User: The target is a thioesterase superfamily protein from Cellulosilyticum: MIKSNLLSRVETMQFVLPEHLNGMGNMHGGEIMKLMDNTAGLVFVRHAEGNAVTAAVNDLKMIKPIPAKSVVRCVGELIETGRTSMKVCVQVFIEDVQTGSTTLASEGLFIGVAVDQAGKPREVAKVKIEKTA

The starting antibody Fv is: VH: EVQLVESGGGLVQPGGSLRLSCAASGFTFKYEEMTWVRQAPGKGLEWVSVIDIASLAYYADSVKGRFTISRHNSKNTLFLQMNSLRAEDTAVYYCARDKGNDGIDVWGQGTTVTVSS VL: DIQMTQSPSSLSASVGDRVTITCRASQSISIDLNWYQQKPGKAPKLLIFAASRLQTGAPSRFSGSGSGTDFTLTISSLQPEDFATYYCQQNYGHSTTTFGQGTKLEIK

The two are predicted to dock like this:
């Protein structure tokens, strides 16, 4: 079974609100991680068409601070499937509300395993990598 | 740098056993699928076995019941236990990383198994 | 089991030639076909995956095409280092994978 990555691709957006900030006035690393993990989780369940668990996060990079009053765009894309596993590249972009420009702020590789109702690993469709038009 | 180094090949009599090892470095071993591919002298490539990140194992029909693939994730090591060896198992055995939709992207140098009286 | 048949089994060509190698699957495998190069005494090396995607570090003179049952590897201008054996591999199923029998490319 083959399934396009475009069917599972997720893009979420949110405001950076005061409750998201650290003491330096930037988005807290924990809030960034939560946003990224939720985005990856949506990609997992859309591709697997069922339950999945996050097994690991690899190569997490906090590239730029995310300042107050930003809009963040979080993009999750499935880049690789194993027999039961899914690897999702998650990127967080800062959008400047005055100019509309975007800048990569964070990225990471999220690894999930599809599971059945009993929590046992199950197979997923093989991903077909397609680009957005 | 990603490397795979096989060891444990040698000469063995028919009916004997041999255990191959593969040391992995330069990547997070436990989150990659790993495979064995063999090549008999003068012949083409033959897939042998694969183990996924959940340790589910799959085998070619020619080795099923005789070979067991396993992994020791904390030691970054892949194994192939070969029992009830036959002359047709004579081959170079390659350890390799299977990237699923992206193919088998990293191969070791191979280790030679010779099954002969 | 999905059987992979390569054609030709061997061929001779000169530096600068355009070379085409074909691979046929016994049933549709969509685009789940990879190409490997192997030189004598060396491990195979991935060239093409997903029928047409060039592996990082592989020379741009290599290209792949096809879907379904018929696939082609093309070398646009043969170089001295391209004399090797080439294998296709189907990666369609979850439980098994198969290689073609190989195509040996020799210098004329």
């Amino acid at each position: 079974m083959i399934k396009s990555n475009l069917l599972s691709r997720v893009e979420t957006m949110q405001f950076v609100l005061p409750e998201h900030l650290n003491g330096m006035g930037n988005m807290h690393g924990g809030e960034i991680m939560k946003l990224m993990d939720n985005t990856a989780g949506l990609v997992f369940v859309r591709h697997a068409e069922g339950n999945a668990v996050t097994a690991a996060v690899n190569d997490l990079k906090m590239i730029k601070p995310i300042p107050a009053k930003s809009v963040v765009r979080c993009v999750g894309e499935l880049i690789e499937t194993g027999r039961t596993s899914m690897k999702v590249c998650v990127q967080v972009f800062i959008e400047d509300v005055q100019t509309g420009s975007t800048t990569l702020a964070s990225e990471g590789l999220f690894i999930g395993v599809a599971v059945d109702q009993a929590g046992k690993p199950r197979e997923v469709a093989k991903v077909k990598i397609e680009k957005t038009a | 740098e990603v490397q795979l180094v096989e060891s444990g090949g040698g000469l063995v009599q028919p009916g004997g056993s041999l255990r191959l090892s593969c040391a992995a470095s330069g990547f997070t071993f436990k989150y990659e699928e790993m495979t064995w591919v063999r090549q008999a002298p003068g012949k083409g490539l033959e897939w042998v076995s694969v183990i996924d990140i959940a340790s589910l194992a799959y085998y070619a029909d020619s080795v099923k019941g005789r070979f067991t693939i396993s992994r020791h994730n904390s030691k970054n090591t892949l194994f192939l236990q070969m029992n009830s060896l036959r002359a047709e198992d004579t081959a170079v055995y390659y350890c390799a990383r299977d990237k699923g939709n992206d193919g088998i992207d990293v191969w070791g140098q191979g280790t030679t198994v010779t099954v002969s009286s | 089991d999905i059987q992979m048949t390569q054609s030709p089994s061997s061929l001779s060509a000169s530096v600068g030639d355009r070379v085409t190698i074909t691979c046929r699957a016994s049933q549709s495998i969509s685009i789940d076909l990879n190409w490997y190069q192997q030189k004598p005494g060396k491990a195979p090396k991935l060239l093409i995956f997903a029928a047409s995607r060039l592996q990082t570090g592989a020379p741009s003179r290599f290209s792949g095409s096809g879907s379904g049952t018929d696939f082609t590897l093309t070398i646009s201008s043969l170089q001295p280092e391209d004399f090797a054996t080439y294998y296709c591999q189907q990666n369609y199923g979850h439980s098994t994978t198969t290689f073609g029998q190989g195509t040996k490319l020799e210098i004329k």

Where do they meet?

Reply: The site centers on target residues I79 to K87, including an R83 loop, flanked by a patch around A56, I111 and V113 and the stretch from P121 to K128. Every structure and binding outcome here comes from computation, not experiment. Numbering is sequential along each chain. Antibody residues are marked heavy or light, and unmarked residues are the target's.

User: What does heavy Y to F at position 31 do?

Reply: Predicted affinity is essentially unchanged. Removing the hydroxyl loses a hydrogen bond to the A55 backbone, but the ring still rests against A56 and I111 and now meets N58. The hydroxyl appears dispensable, and the starting design remains the parent sequence.

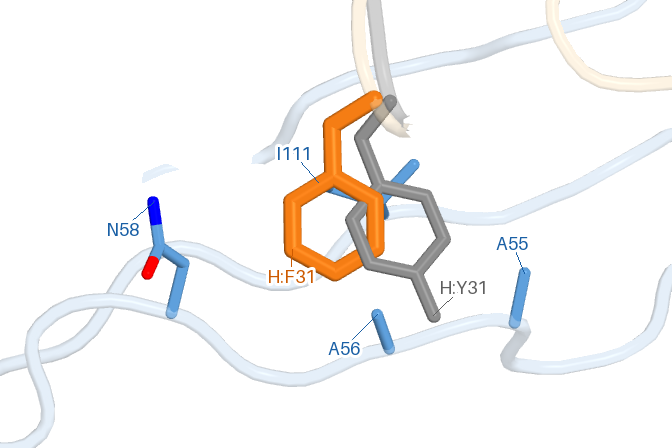
Heavy Y to F at position 31 near A56, N58 and I111, with the old side chain gray, the new one orange and target residues blue. Dashes in these pictures mark polar contacts in a single prediction; only those that persist from model to model count as bonds in the text.

User: And heavy E to N at position 33?

Reply: Predicted affinity decreases sharply, and the complex cannot be modelled reliably. Heavy E33 lies along G82 and R83, forming a salt bridge with R83 and a hydrogen bond to its backbone. The shorter, neutral amide probably cannot replace that anchor.

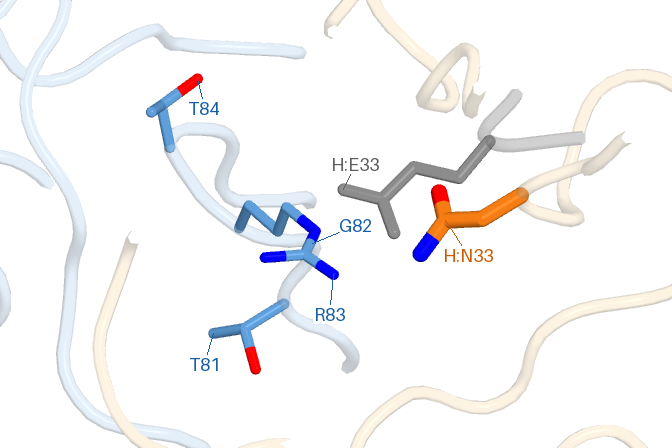
Heavy E to N at position 33, beside G82 and R83.

User: What about three heavy replacements: Y to F at position 31, G to L at position 100 and N to Q at position 101?

Reply: Predicted affinity increases, and this variant becomes the parent sequence. Glycine only grazes T81, whereas heavy L100 fits against G82, R83 and K126. Heavy Q101 hydrogen bonds to T81, giving up asparagine's contacts with V127 and the I79 and T81 backbone. Light D32 gains a salt bridge with K126. Since heavy F31 alone is neutral, the gain probably comes from one or both CDR-H3 replacements.

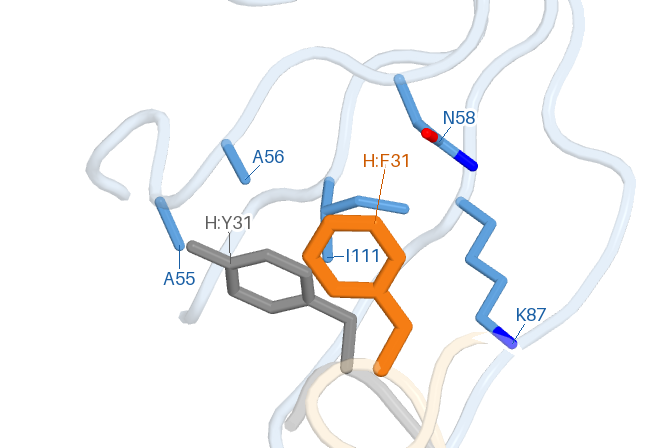
Heavy Y to F at position 31, with A56, N58, K87 and I111.

User: How about heavy Q to I at position 101 with light H to Y at position 94?

Reply: The pair decreases predicted affinity. Heavy I101 touches I2 but cannot keep glutamine's hydrogen bond to T81. Light Y94 retains E123 and its own backbone bond to R83, but loses histidine's packing against R83 and bond to the V124 backbone. Either replacement could be responsible, and neither is kept.

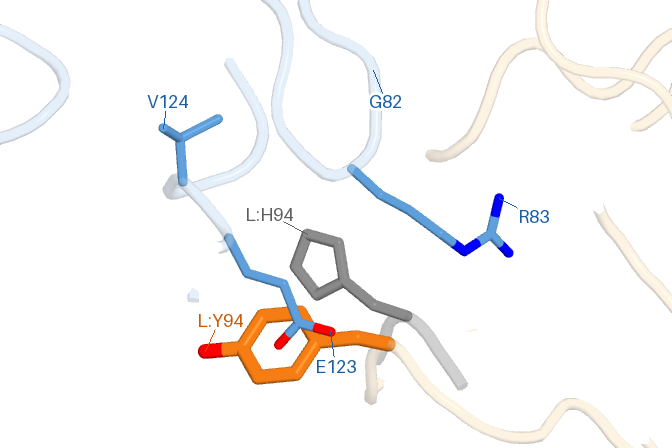
Light H to Y at position 94, near R83, E123 and V124.

User: Suppose light H to Y at position 94 comes with heavy E to Q at position 32 and I to Y at position 53?

Reply: There is a large decrease in predicted affinity, with no dependable binding mode. Neutralizing heavy E32 removes its salt bridge with K87, and tyrosine may be too bulky where heavy I53 meets S85 and V113. The three effects cannot be separated.

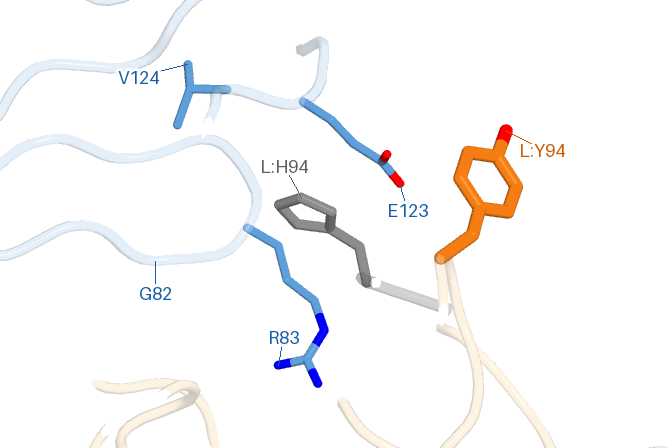
Light H to Y at position 94, overlaid on the parent pose near R83, E123 and V124.

User: What follows from heavy F to W at position 31 and E to P at position 32?

Reply: Predicted affinity decreases steeply, and the antibody's placement becomes uncertain. Tryptophan may crowd the A56 and I111 patch, while proline removes the charge that pairs with K87 and could distort CDR-H1.

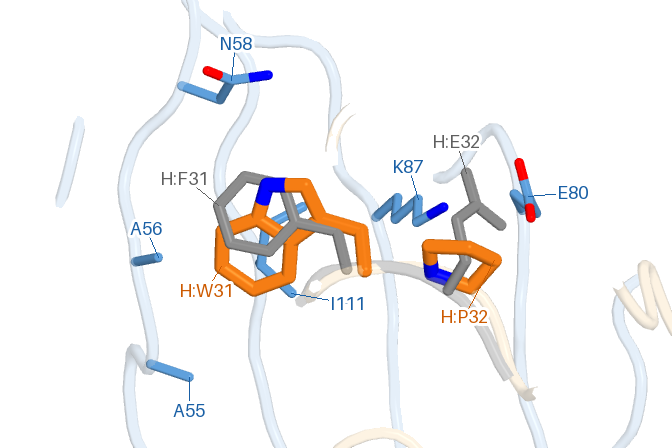
Heavy F to W at position 31 and E to P at position 32, overlaid on the parent pose near A56, K87 and I111.

User: Consider heavy A to G at position 54, heavy Y to M at position 58 and light Y to F at position 92.

Reply: Together they greatly decrease predicted affinity. Heavy G54 only brushes P121, where alanine sits snugly. Heavy M58 still meets R83 but lacks tyrosine's hydrogen bond to E123, and light F92 loses a faint touch on K126. Heavy F31 and E32 also lose their bonds to K87. Although heavy D52 gains contacts with R83 and T84, the interface seems to shift unfavorably.

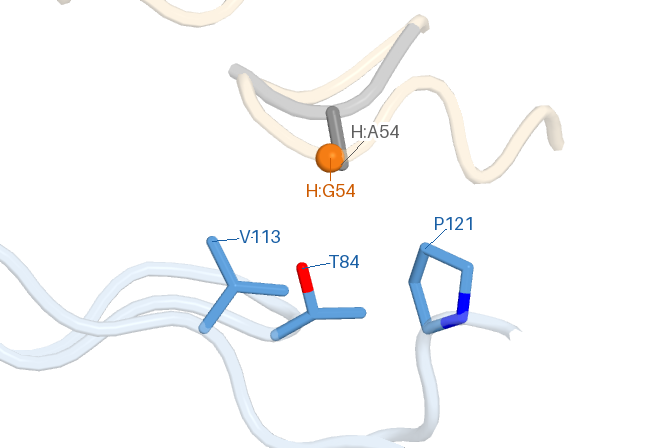
Heavy A to G at position 54, beside T84, V113 and P121.

User: And heavy F to Y at position 31, heavy I to A at position 53 and light H to L at position 94?

Reply: Predicted affinity decreases markedly, and no trustworthy complex emerges. Tyrosine is tolerated at heavy 31 in the starting design, so suspicion falls on the others. Alanine may leave a gap at S85 and V113, and leucine cannot make histidine's hydrogen bond to V124.

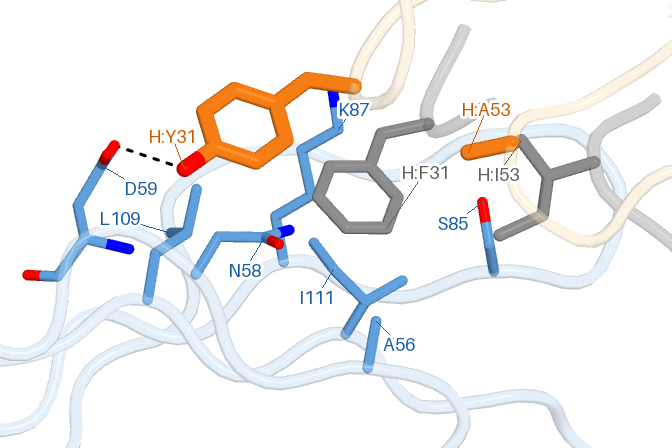
Heavy F to Y at position 31 and I to A at position 53, near A56, S85 and I111.

User: What does light H to D at position 94 do alone?

Reply: It decreases predicted affinity. The histidine's contacts with R83, E123 and V124 give way to a negative charge close to E123, which likely repels it. Heavy L100 also loses contact with K126.

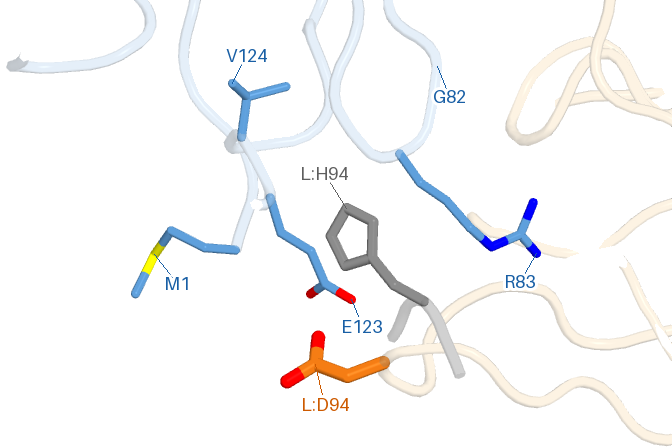
Light H to D at position 94, with R83, E123 and V124.

User: How does heavy L to N at position 100 fare with light D to V at position 32 and light G to A at position 93?

Reply: Predicted affinity holds about steady, so the parent sequence stays. Heavy N100 trades leucine's packing against R83 and K126 for hydrogen bonds to K126 and the T81 and G82 backbone. Light V32 loses the K126 salt bridge, while light A93, like glycine, only skims K126. The new hydrogen bonds may offset the losses.

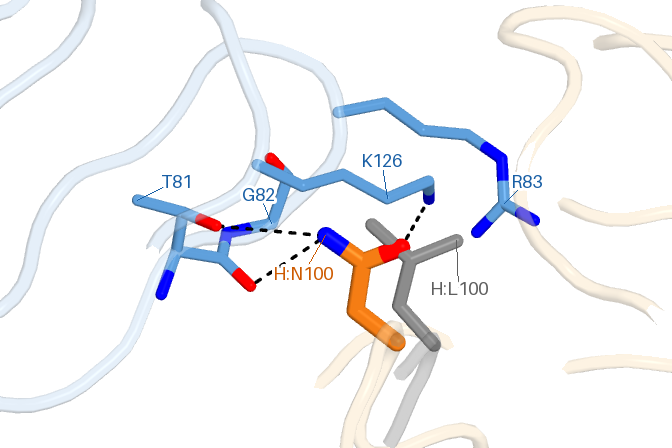
Heavy L to N at position 100, among T81, G82, R83 and K126.

User: What about heavy L to Q at position 100, heavy Q to W at position 101 and light Y to W at position 92?

Reply: A large decrease in predicted affinity results, without a reliable docking arrangement. Leucine's packing and glutamine's bond to T81 are replaced at once, and two bulky rings may not fit. No single cause is identifiable.

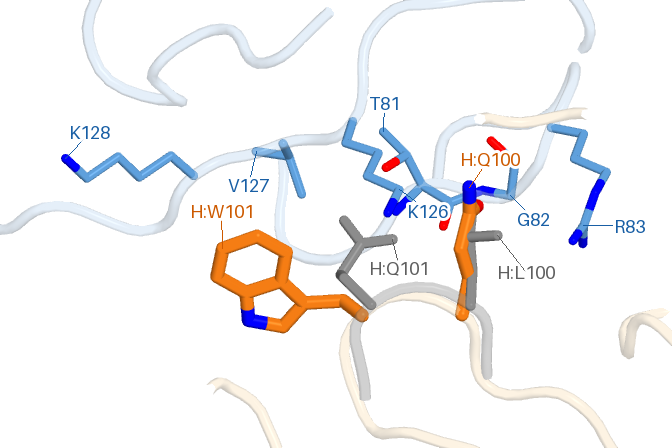
Heavy L to Q at position 100 and Q to W at position 101, near T81, R83 and K126.

User: And heavy D to F at position 102 with light I to D at position 31?

Reply: This pair increases predicted affinity and gives the new parent sequence. Heavy D102 makes no lasting contact, whereas phenylalanine lies against E80 and I129, adding packing and removing an acid from an acidic neighborhood. Light 31 has no stable contact before or after, so contacts do not explain any share it has in the gain.

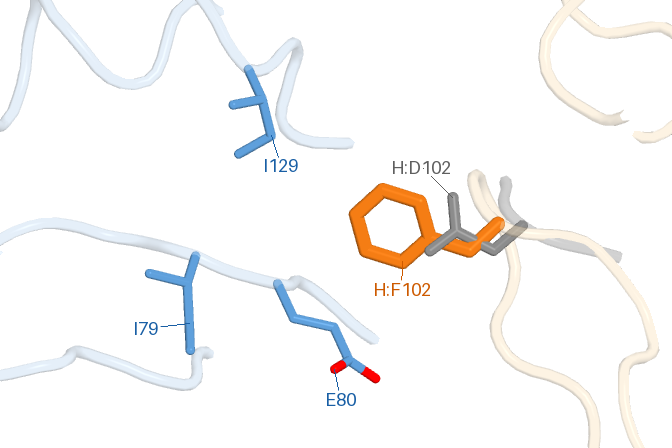
Heavy D to F at position 102, beside I79, E80 and I129.

User: On this parent, what does light H to Y at position 94 do alone?

Reply: Predicted affinity barely moves, and histidine stays. Tyrosine preserves the contacts with R83, E123 and V124 and also reaches K126, without evident benefit. Its tolerance here suggests that the earlier decreases involving it owe more to the accompanying replacements, though the parent differs.

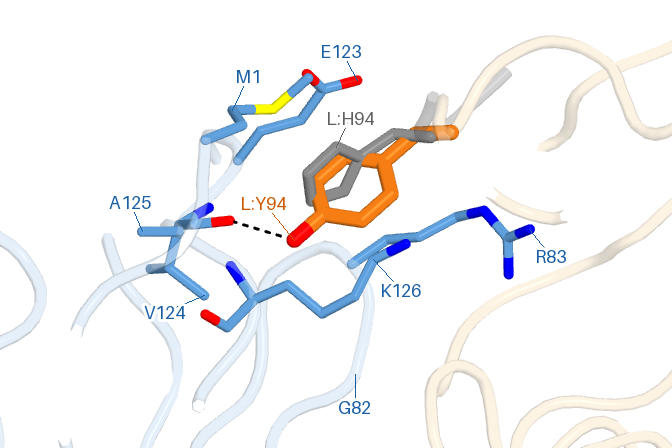
Light H to Y at position 94, with R83, E123, V124 and K126.

User: What about heavy F to P at position 31 and light D to S at position 32?

Reply: Predicted affinity decreases. Heavy P31 keeps only I111, losing A56, N58 and the backbone bond to K87. Light S32 swaps the K126 salt bridge for a hydrogen bond. An earlier variant loses that bridge without net cost, so proline is the likelier cause, though it is not isolated.

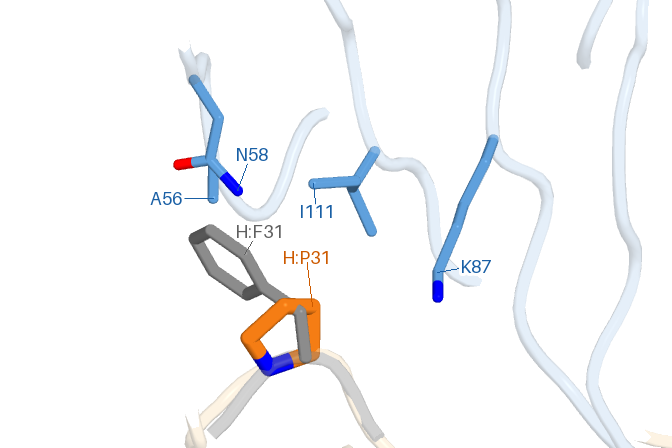
Heavy F to P at position 31, near A56, N58, K87 and I111.

User: And light R to K at position 53 with light Y to F at position 92?

Reply: Predicted affinity stays level, and neither is adopted. Light 53 loses a marginal touch on I129, and light 92 goes from a backbone hydrogen bond with K126 to a glancing contact. Both side chains seem peripheral.

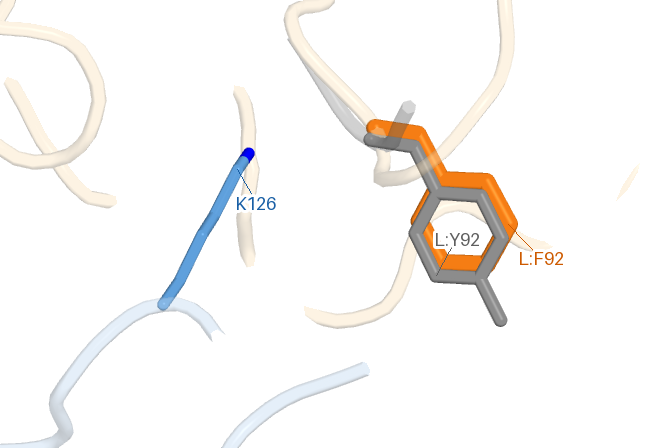
Light Y to F at position 92, beside K126.

User: What happens with heavy K to R at position 99?

Reply: Predicted affinity increases, making this the parent sequence. Arginine keeps the E80 salt bridge without lysine's close approach to the positively charged K87, which plausibly eases repulsion. Heavy L100 gains a backbone bond to K126, and heavy Q101 gains contacts with E80 and the T81 backbone. Those also appear in the heavy P31 variant, so they do not guarantee improvement.

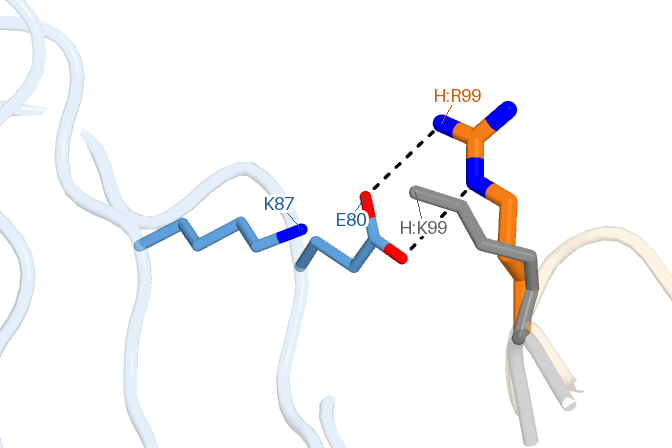
Heavy K to R at position 99, with E80 and K87.

User: And heavy F to Y at position 31 with heavy R to L at position 99?

Reply: Predicted affinity decreases substantially. Heavy Y31 keeps phenylalanine's contacts, but heavy L99 hardly reaches E80 and cannot form the salt bridge. The contacts just gained by heavy L100 and Q101 vanish too. Since tyrosine and phenylalanine perform alike earlier, losing arginine is the probable cause.

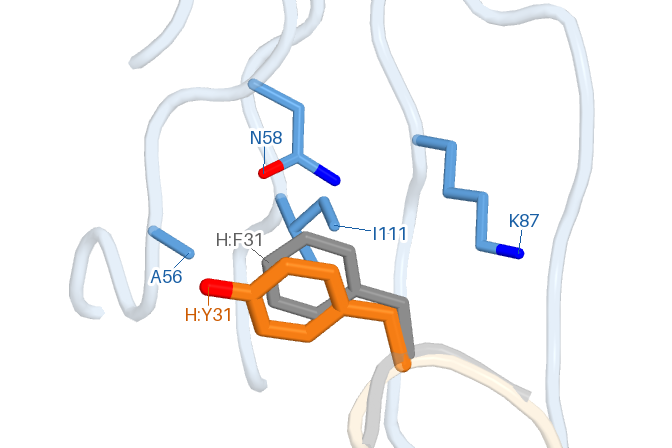
Heavy F to Y at position 31, near A56, N58, K87 and I111.

User: Which design is best overall?

Reply: The parent sequence carrying heavy R99: VH: EVQLVESGGGLVQPGGSLRLSCAASGFTFKFEEMTWVRQAPGKGLEWVSVIDIASLAYYADSVKGRFTISRHNSKNTLFLQMNSLRAEDTAVYYCARDRLQFGIDVWGQGTTVTVSS VL: DIQMTQSPSSLSASVGDRVTITCRASQSISDDLNWYQQKPGKAPKLLIFAASRLQTGAPSRFSGSGSGTDFTLTISSLQPEDFATYYCQQNYGHSTTTFGQGTKLEIK

It differs from the start at heavy F31, R99, L100, Q101 and F102 and light D31. Predicted affinity increases greatly overall, and the interface is modelled with confidence. In this complex, light D31 forms a salt bridge with K128.

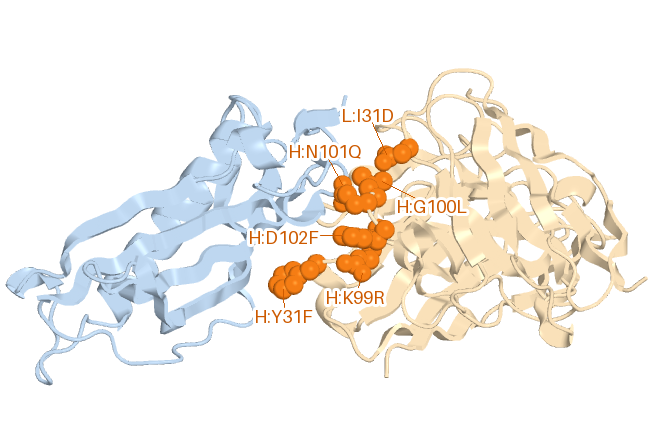
The final complex, target pale blue and antibody pale orange, with side chains that differ from the start as orange spheres.

User: What does this target want from a binder?

Reply: The predictions favor matched charges, most clearly heavy E33 against R83 and a positive residue, preferably arginine, at heavy 99 against E80. Heavy D98 also pairs with R83, and heavy E32 with K87, though neither is tested alone.

Around these, they favor phenylalanine or tyrosine at heavy 31 over A56 and I111, and histidine or tyrosine at light 94 beside E123 and V124. In CDR-H3, leucine at heavy 100, glutamine at 101 and phenylalanine at 102 suit the surface from E80 to R83, with asparagine at 100 a possible alternative. Heavy I53, A54 and Y58 seem worth retaining, on evidence from combined replacements only.

The predictions argue against removing the charges at heavy 33 or 99 and against an acid at light 94. Less certainly, they disfavor proline in CDR-H1 and tryptophan at heavy 31 or 101.